# Side-chain replacements in a minibinder against ribosomal RNA small subunit methyltransferase A

The starting design was a helical, 78-residue minibinder that lay with its first two helices against ribosomal RNA small subunit methyltransferase A from Bacteroidota.

Target sequence: MCRKIVEQLHLQKDMQLAEVGPGGGAITKYLITLPDVSYKAIEIDDEKVEYLKKTYPVLADKIIHKDILKADAPFEGIFSIIGNFPYNISSPILFKVLDWEPNVAEVIGMFQKEVAQRVVCKEGSKTYGILSVLMQAFFKVEYLFDVHENCFTPPPKVKSGVIRLTNLHNPHGITDKKKFVQLVKAAFNQRRKTLRNGLKGTLPPEALADKIFDKRAEQLSVADFVALHKQYQQP

Starting binder: GKRPSEMTEGERIEFYDRALPRLRRMYREAARRFGFGEPDDDQVSRFVQKFLSKYMDLNYDELLKRFEEALEEKFRNQ

The two are predicted to dock like this:
Amino acid sequence: MCRKIVEQLHLQKDMQLAEVGPGGGAITKYLITLPDVSYKAIEIDDEKVEYLKKTYPVLADKIIHKDILKADAPFEGIFSIIGNFPYNISSPILFKVLDWEPNVAEVIGMFQKEVAQRVVCKEGSKTYGILSVLMQAFFKVEYLFDVHENCFTPPPKVKSGVIRLTNLHNPHGITDKKKFVQLVKAAFNQRRKTLRNGLKGTLPPEALADKIFDKRAEQLSVADFVALHKQYQQP
Amino acid sequence: GKRPSEMTEGERIEFYDRALPRLRRMYREAARRFGFGEPDDDQVSRFVQKFLSKYMDLNYDELLKRFEEALEEKFRNQ
């Protein structure tokens, strides 16, 4: 299982690779043997950092001992990300990936299965949500496989899935990512039934007269959200 | 209040957007109150993330109460 996850990477000569949350080094041991790869790890846990440096001495100067949510991008220029994303901070980490997006070529990530399914989900179901729209607007998303074997320490308590994000190079031409994120969050994070009600504080009242705003957020494609952003939020 | 397992995706994102800064602030205030000065961001983050990995399904009020207890245990035993 661990080797299978690493094999999903699209390797390129002189690529820069960041591992998020190496833990006990289950995939780390395969990553550090990759030829022509500049590797860094991001790990906050003191005991795990110490363990990794003792077990894999080559890592002594390759571990960024910081909270990923507070860290700057691990490399200048283009890099790829691989890792295990803990359940309780997987969404904040994905928003961090989105912040770094111009420089992120590929992400191979293990997530709780519910989160993995949501990222790849298309409109029209309860699973489709904020992460579906935001990730798919910037990345090609693929569900690779379920994790049935525990190769991580400690083993996850919930079912997990491995997904790939591949950068599309901003195909929609979104220039105000912050406003786009706000639009999508407002559309989904309402107890109201329609977009018209959910977007009252986000879009001007004259815009909300359109019949599209009678729909629910889960009925709108990624392209629909991009169209709303371009029509009403871009200068 | 709702527990994370009872929340929609949007509610869960908003919950952690609200909780993370609050827990970090609580840590810094406790450190000052017990006389340990200003902790660096990494100290705060390590404690908060360890706590959240242990307590994944508390509503907001329970989360704050349990975190305060964890802070008192940490700083009292230093």

On binder helix 1, E9, R12 and D17 formed salt bridges with target R118, E114 and K185, respectively. E9 also hydrogen-bonded to the backbone of target I130 and L131, while I13 rested against target F95 and I130. On helix 2, D42 paired with target K66, R46 paired with target D46, and S45 and Q49 hydrogen-bonded to target D67.

All structures here were computed, and every outcome came from scoring those modelled interfaces, with nothing measured. Each mutant was built on, and compared with, the current lead, meaning the best design up to that point.

## D42→L + S45→H + Q49→R

This mutant was predicted to destabilize the complex, and the model could not place it with confidence. Leucine could not reproduce the salt bridge to target K66, and both hydrogen-bond partners of target D67 had become bulkier. Lost polar contacts or crowding may have contributed, but the replacements could not be judged separately.

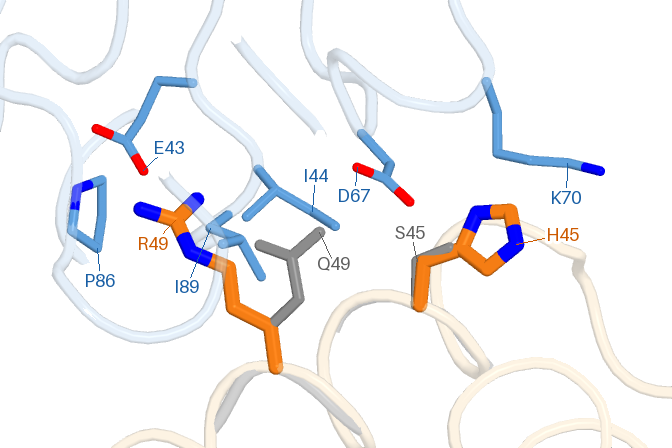
Q49→R and S45→H, laid onto the earlier pose near target I44, D67 and I89, with old side chains gray, new ones orange and target residues blue. Each close-up shows one of several predicted models, with close polar atoms joined by dashes; only those that persist from model to model count as bonds in the text.

## E9→T + Q49→A

Predicted affinity was lower, and no reliable pose emerged. Threonine lacked the charge and reach with which E9 had engaged target R118 and the I130 and L131 backbone. Alanine could not hydrogen-bond to target D67 as Q49 had, so both helices gave something up.

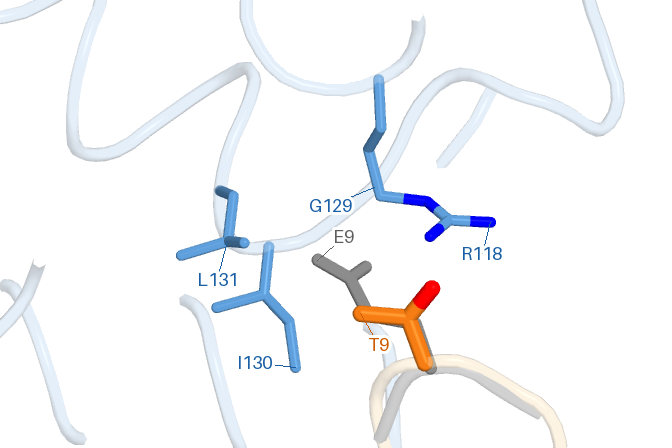
E9→T, laid onto the earlier pose beside target R118, G129, I130 and L131.

## R12→Y + R46→L + M56→V

The prediction was essentially unchanged, so the starting design remained the current lead. The salt bridges to target E114 and D46 disappeared, but so did the like-charge approach of R12 to target R118. Y12 lay against target Y87 and hydrogen-bonded to its backbone, V56 also met Y87, and L46 sat against target I44 and D45. Binder K50 picked up a salt bridge with target D45. Gains and losses apparently cancelled.

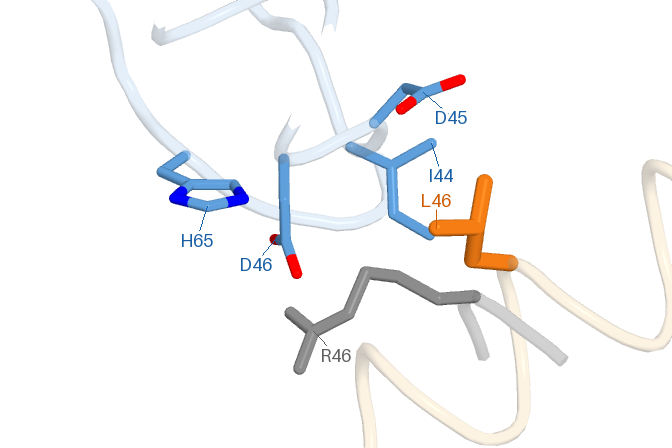
R46→L beside target I44, D45, D46 and H65.

## E9→L + D42→N

This pair gave a predicted loss, with the binder's placement left uncertain. Leucine put hydrocarbon where E9 had accepted backbone hydrogen bonds, and asparagine removed the charge facing target K66. Stranding backbone NH groups without a partner is usually costly, although this mutant did not isolate that effect.

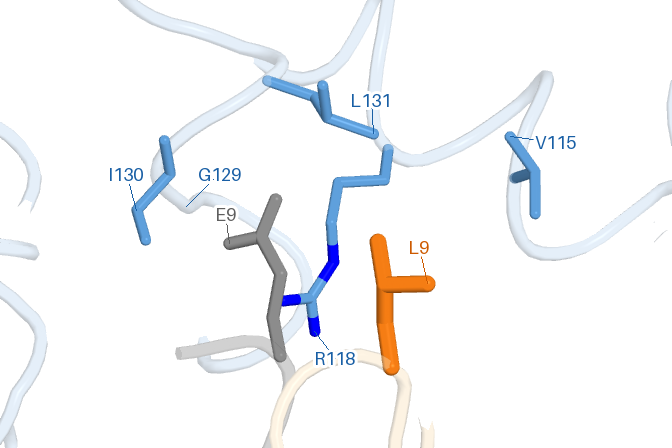
E9→L among target V115, R118, G129, I130 and L131.

## E9→D + G10→Q

The mutant was expected to be a weaker binder and had no dependable pose. Aspartate kept the charge but was one methylene shorter, perhaps too short to reach both target R118 and the nearby backbone. Glutamine also added bulk where G10 had only grazed target I130 and N189.

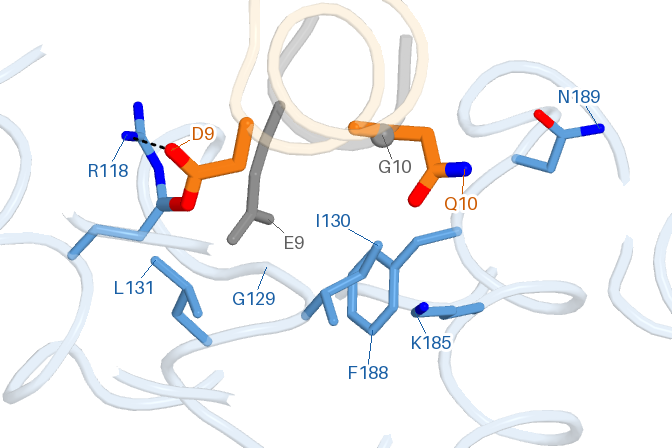
E9→D and G10→Q near target R118, I130, L131 and N189.

## E9→Y + E11→D + D42→H

By the model, this mutant was less likely to bind, and its position was unresolved. A tyrosine ring was a poor chemical substitute for the E9 carboxylate, and histidine gave up the salt bridge to target K66. E11 had only brushed target N189, so shortening it seemed a less likely cause.

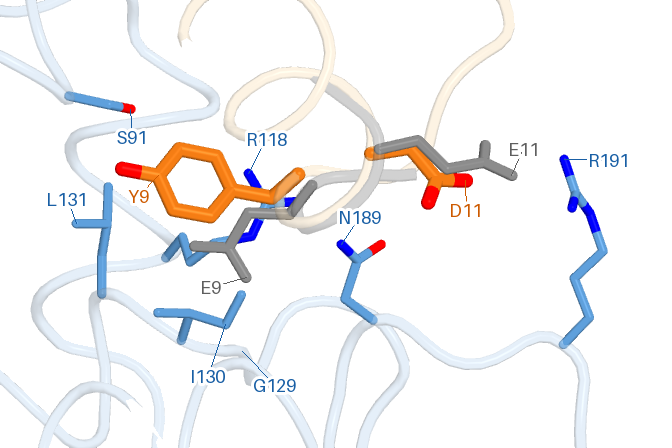
E9→Y and E11→D, laid onto the earlier pose near target R118, I130, N189 and R191.

## E9→R + L20→F + Q49→R

These replacements were predicted to destabilize the complex, and no convincing pose was found. In the old arrangement, R9 would have faced the like charge of target R118 and backbone groups that needed an acceptor. F20 enlarged a residue that had scarcely met target L69, and R49 altered a partner of target D67, so the cause stayed ambiguous.

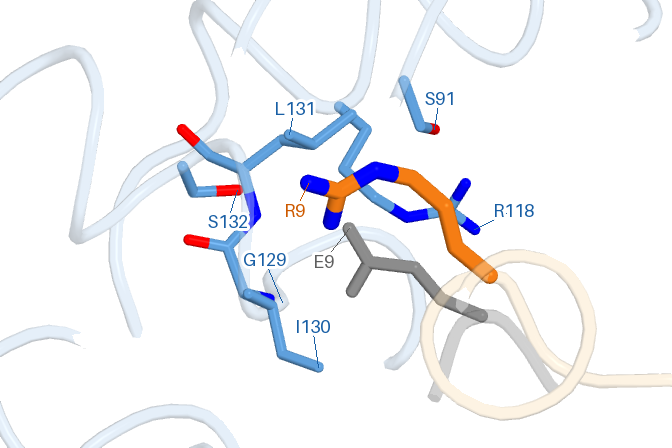
E9→R, laid onto the earlier pose beside target R118, G129, I130 and L131.

## D42→N

On its own, this replacement gave a predicted gain and became the current lead. D42 had formed a salt bridge with target K66, whereas N42 nestled against target I44 and hydrogen-bonded to the backbone of H65. An exposed salt bridge is often worth little, and a neutral residue may have suited a patch that also held target D67. In hindsight, the loss with E9→L + D42→N pointed to the leucine.

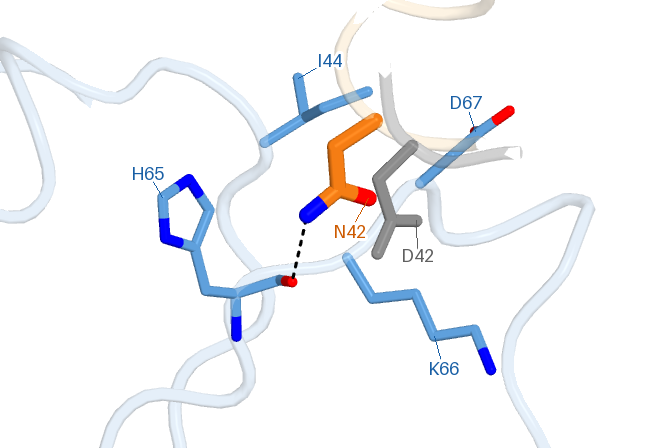
D42→N among target I44, H65, K66 and D67.

## E9→Q

Predicted affinity was far lower, and the model no longer settled on a pose. Glutamine nearly matched glutamate in size, but it had no charge to pair with target R118, and one acceptor oxygen had become a donor group. This single replacement suggested that the carboxylate itself anchored the binder, consistent with every earlier mutant at position 9.

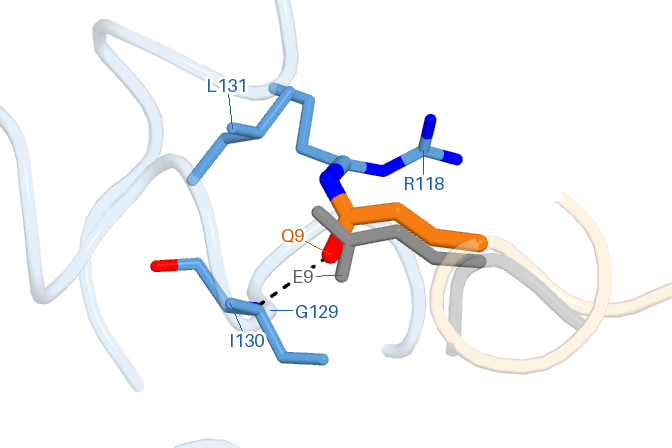
E9→Q beside target R118, G129, I130 and L131.

## S45→N + L63→N

The result was a predicted loss. N45 still touched target D67 but lacked the serine's hydrogen bond, and binder R24 no longer leaned on target K70. A new hydrogen bond from binder S53 to target N88 evidently did not compensate. Position 63, on helix 3, had no lasting target contact either way, though a polar residue there could have disturbed the binder's own packing.

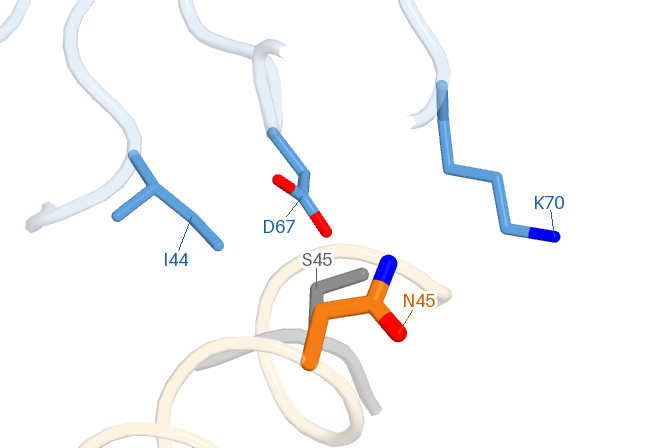
S45→N near target I44, D67 and K70.

## Q43→K + R46→S + S53→G

This mutant was expected to be a stronger binder and took over as the current lead. The salt bridge to target D46 passed from R46 to K43, a position previously without steady contact, while the small S46 stayed against target I44. The G53 backbone hydrogen-bonded to target K157. Binder Q49 gained contact with target I89 and a backbone hydrogen bond to N88, and binder K50 paired with target D45. Smaller side chains may have let helix 2 seat better, but no replacement could be credited alone.

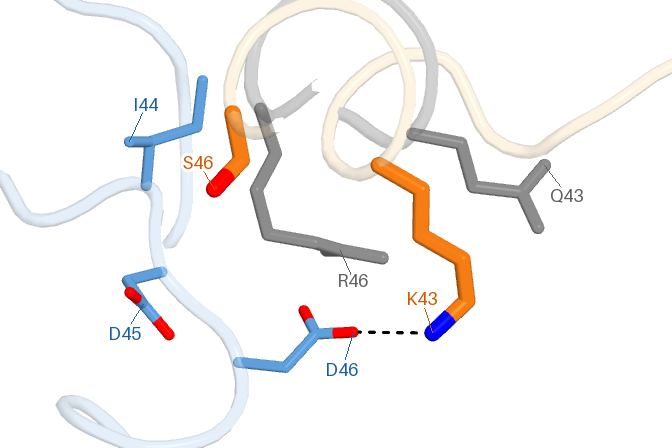
R46→S and Q43→K beside target I44, D45 and D46.

## N42→D

Restoring the aspartate was predicted to destabilize the complex. N42 had lain against target I44 and H65 and hydrogen-bonded to the H65 backbone, while D42 merely touched target K66. Binder D41 also lost contact with target K70, and Q49 lost its backbone hydrogen bond to target N88. The preference for asparagine over aspartate thus held in a second background.

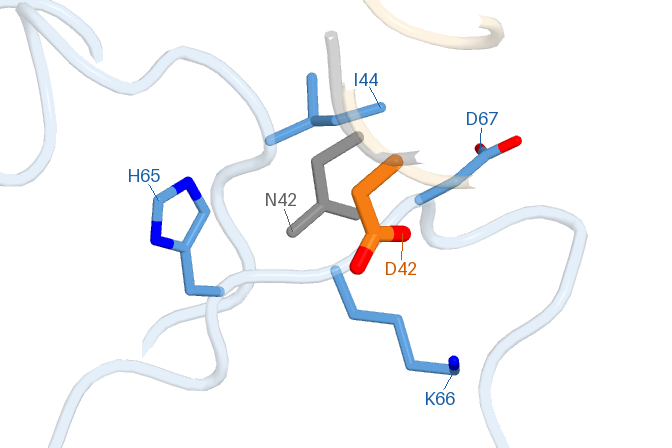
N42→D among target I44, H65, K66 and D67.

## D17→E + Q49→Y

Predicted affinity was higher, and both replacements entered the current lead. D17 had by then drifted almost out of contact with target K185, and the longer glutamate restored the salt bridge. Y49 kept the hydrogen bonds to target D67 and N88 while spreading across I44, L69 and I89. A ring with a polar tip plausibly suited this hydrophobic patch with an acidic edge. Binder R24 also paired with target D67, although R28 came near the like-charged target K70. The share owed to each replacement was unknown.

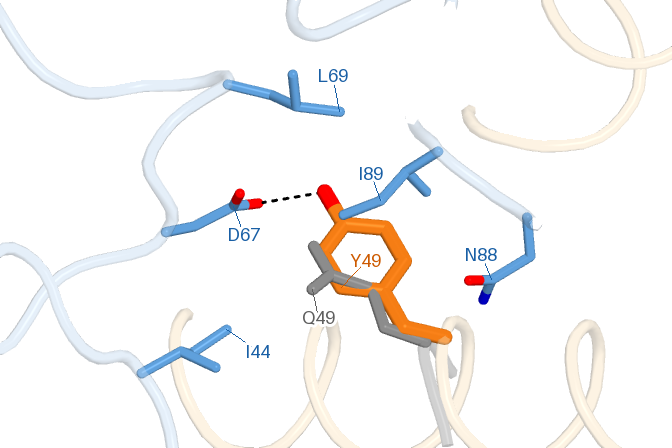
Q49→Y among target I44, D67, L69, N88 and I89.

## D40→S + N42→V

The model rated this mutant more likely to bind, making it the current lead. Valine gave up the asparagine's hydrogen bonds to the target H65 and D67 backbone but fitted against I44, H65 and K66, suggesting that compact packing could substitute for them. Binder D41 gained a salt bridge with target K70. Loop position 40 made no steady target contact before or after, although an indirect contribution could not be excluded.

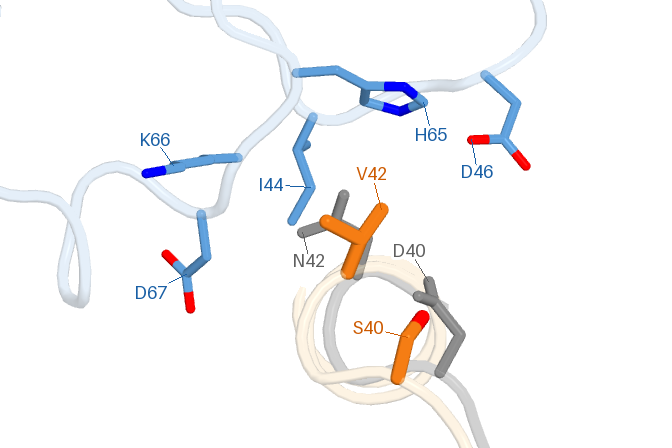
N42→V and D40→S near target I44, H65, K66 and D67.

## M56→V

Predicted affinity stayed about level, and the current lead kept its methionine. M56, in a loop, had rested on target Y87, and the shorter valine made no lasting contact. That peripheral contact apparently mattered little.

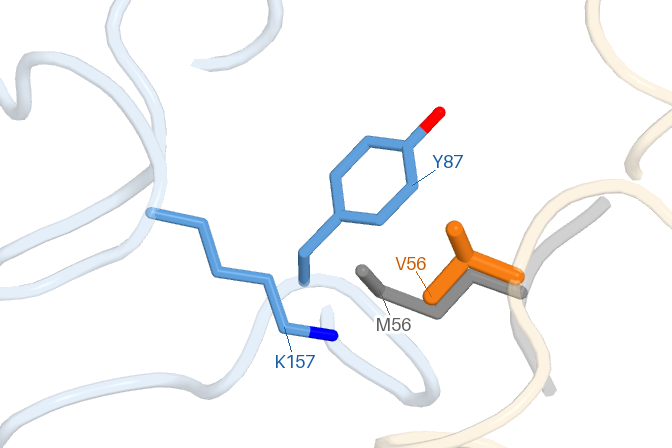
M56→V near target Y87 and K157.

## E17→P + L20→I

This pair produced a large predicted loss. P17 gave up the salt bridge to target K185 and only skimmed P92, while I20, like the leucine, hardly engaged the target. Binder E14 took over the pairing with K185, and I13 and L52 gained contacts with target L131 and N88, respectively, so the contacts alone did not explain the drop. Proline, lacking a backbone NH, probably strained helix 1, though it was not tested alone.

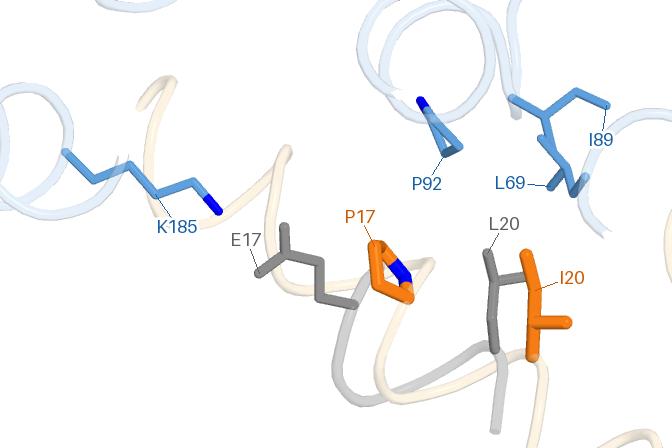
E17→P and L20→I near target L69, I89, P92 and K185.

## The best design and what the target favored

The best design was the D40→S + N42→V mutant, which was expected to be a far stronger binder than the start and had a confidently modelled interface. In all, it carried D17→E, D40→S, D42→V, Q43→K, R46→S, Q49→Y and S53→G.

Final binder: GKRPSEMTEGERIEFYERALPRLRRMYREAARRFGFGEPSDVKVSSFVYKFLGKYMDLNYDELLKRFEEALEEKFRNQ

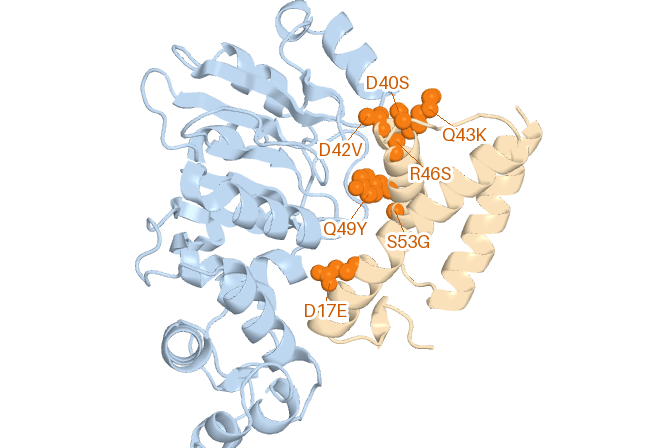
The whole final complex, with the target pale blue, the binder pale orange and side chains that differ from the start as orange spheres.

On helix 1, the predictions most clearly favored glutamate at position 9, meeting target R118 and the I130 and L131 backbone. Around it, the best design kept hydrophobic I13 against target F95 and I130, which was never varied, and placed E17 opposite target K185.

On helix 2, they favored a compact, neutral residue at 42, either asparagine or valine, beside target I44 and H65. The preferred combinations also had serine at 45 hydrogen-bonding to target D67, small residues at 46 and 53, and tyrosine at 49 covering target I44, L69 and I89. D41 and K50 supplied complementary charges for target K70 and D45. Most of these choices were tested only in groups, while position 56 tolerated both methionine and valine.

The predictions argued against replacing E9, even with glutamine, and against aspartate at 42 despite the neighboring lysine. With less certainty about the cause, they also disfavored larger residues at 45, arginine or alanine at 49, and proline within helix 1.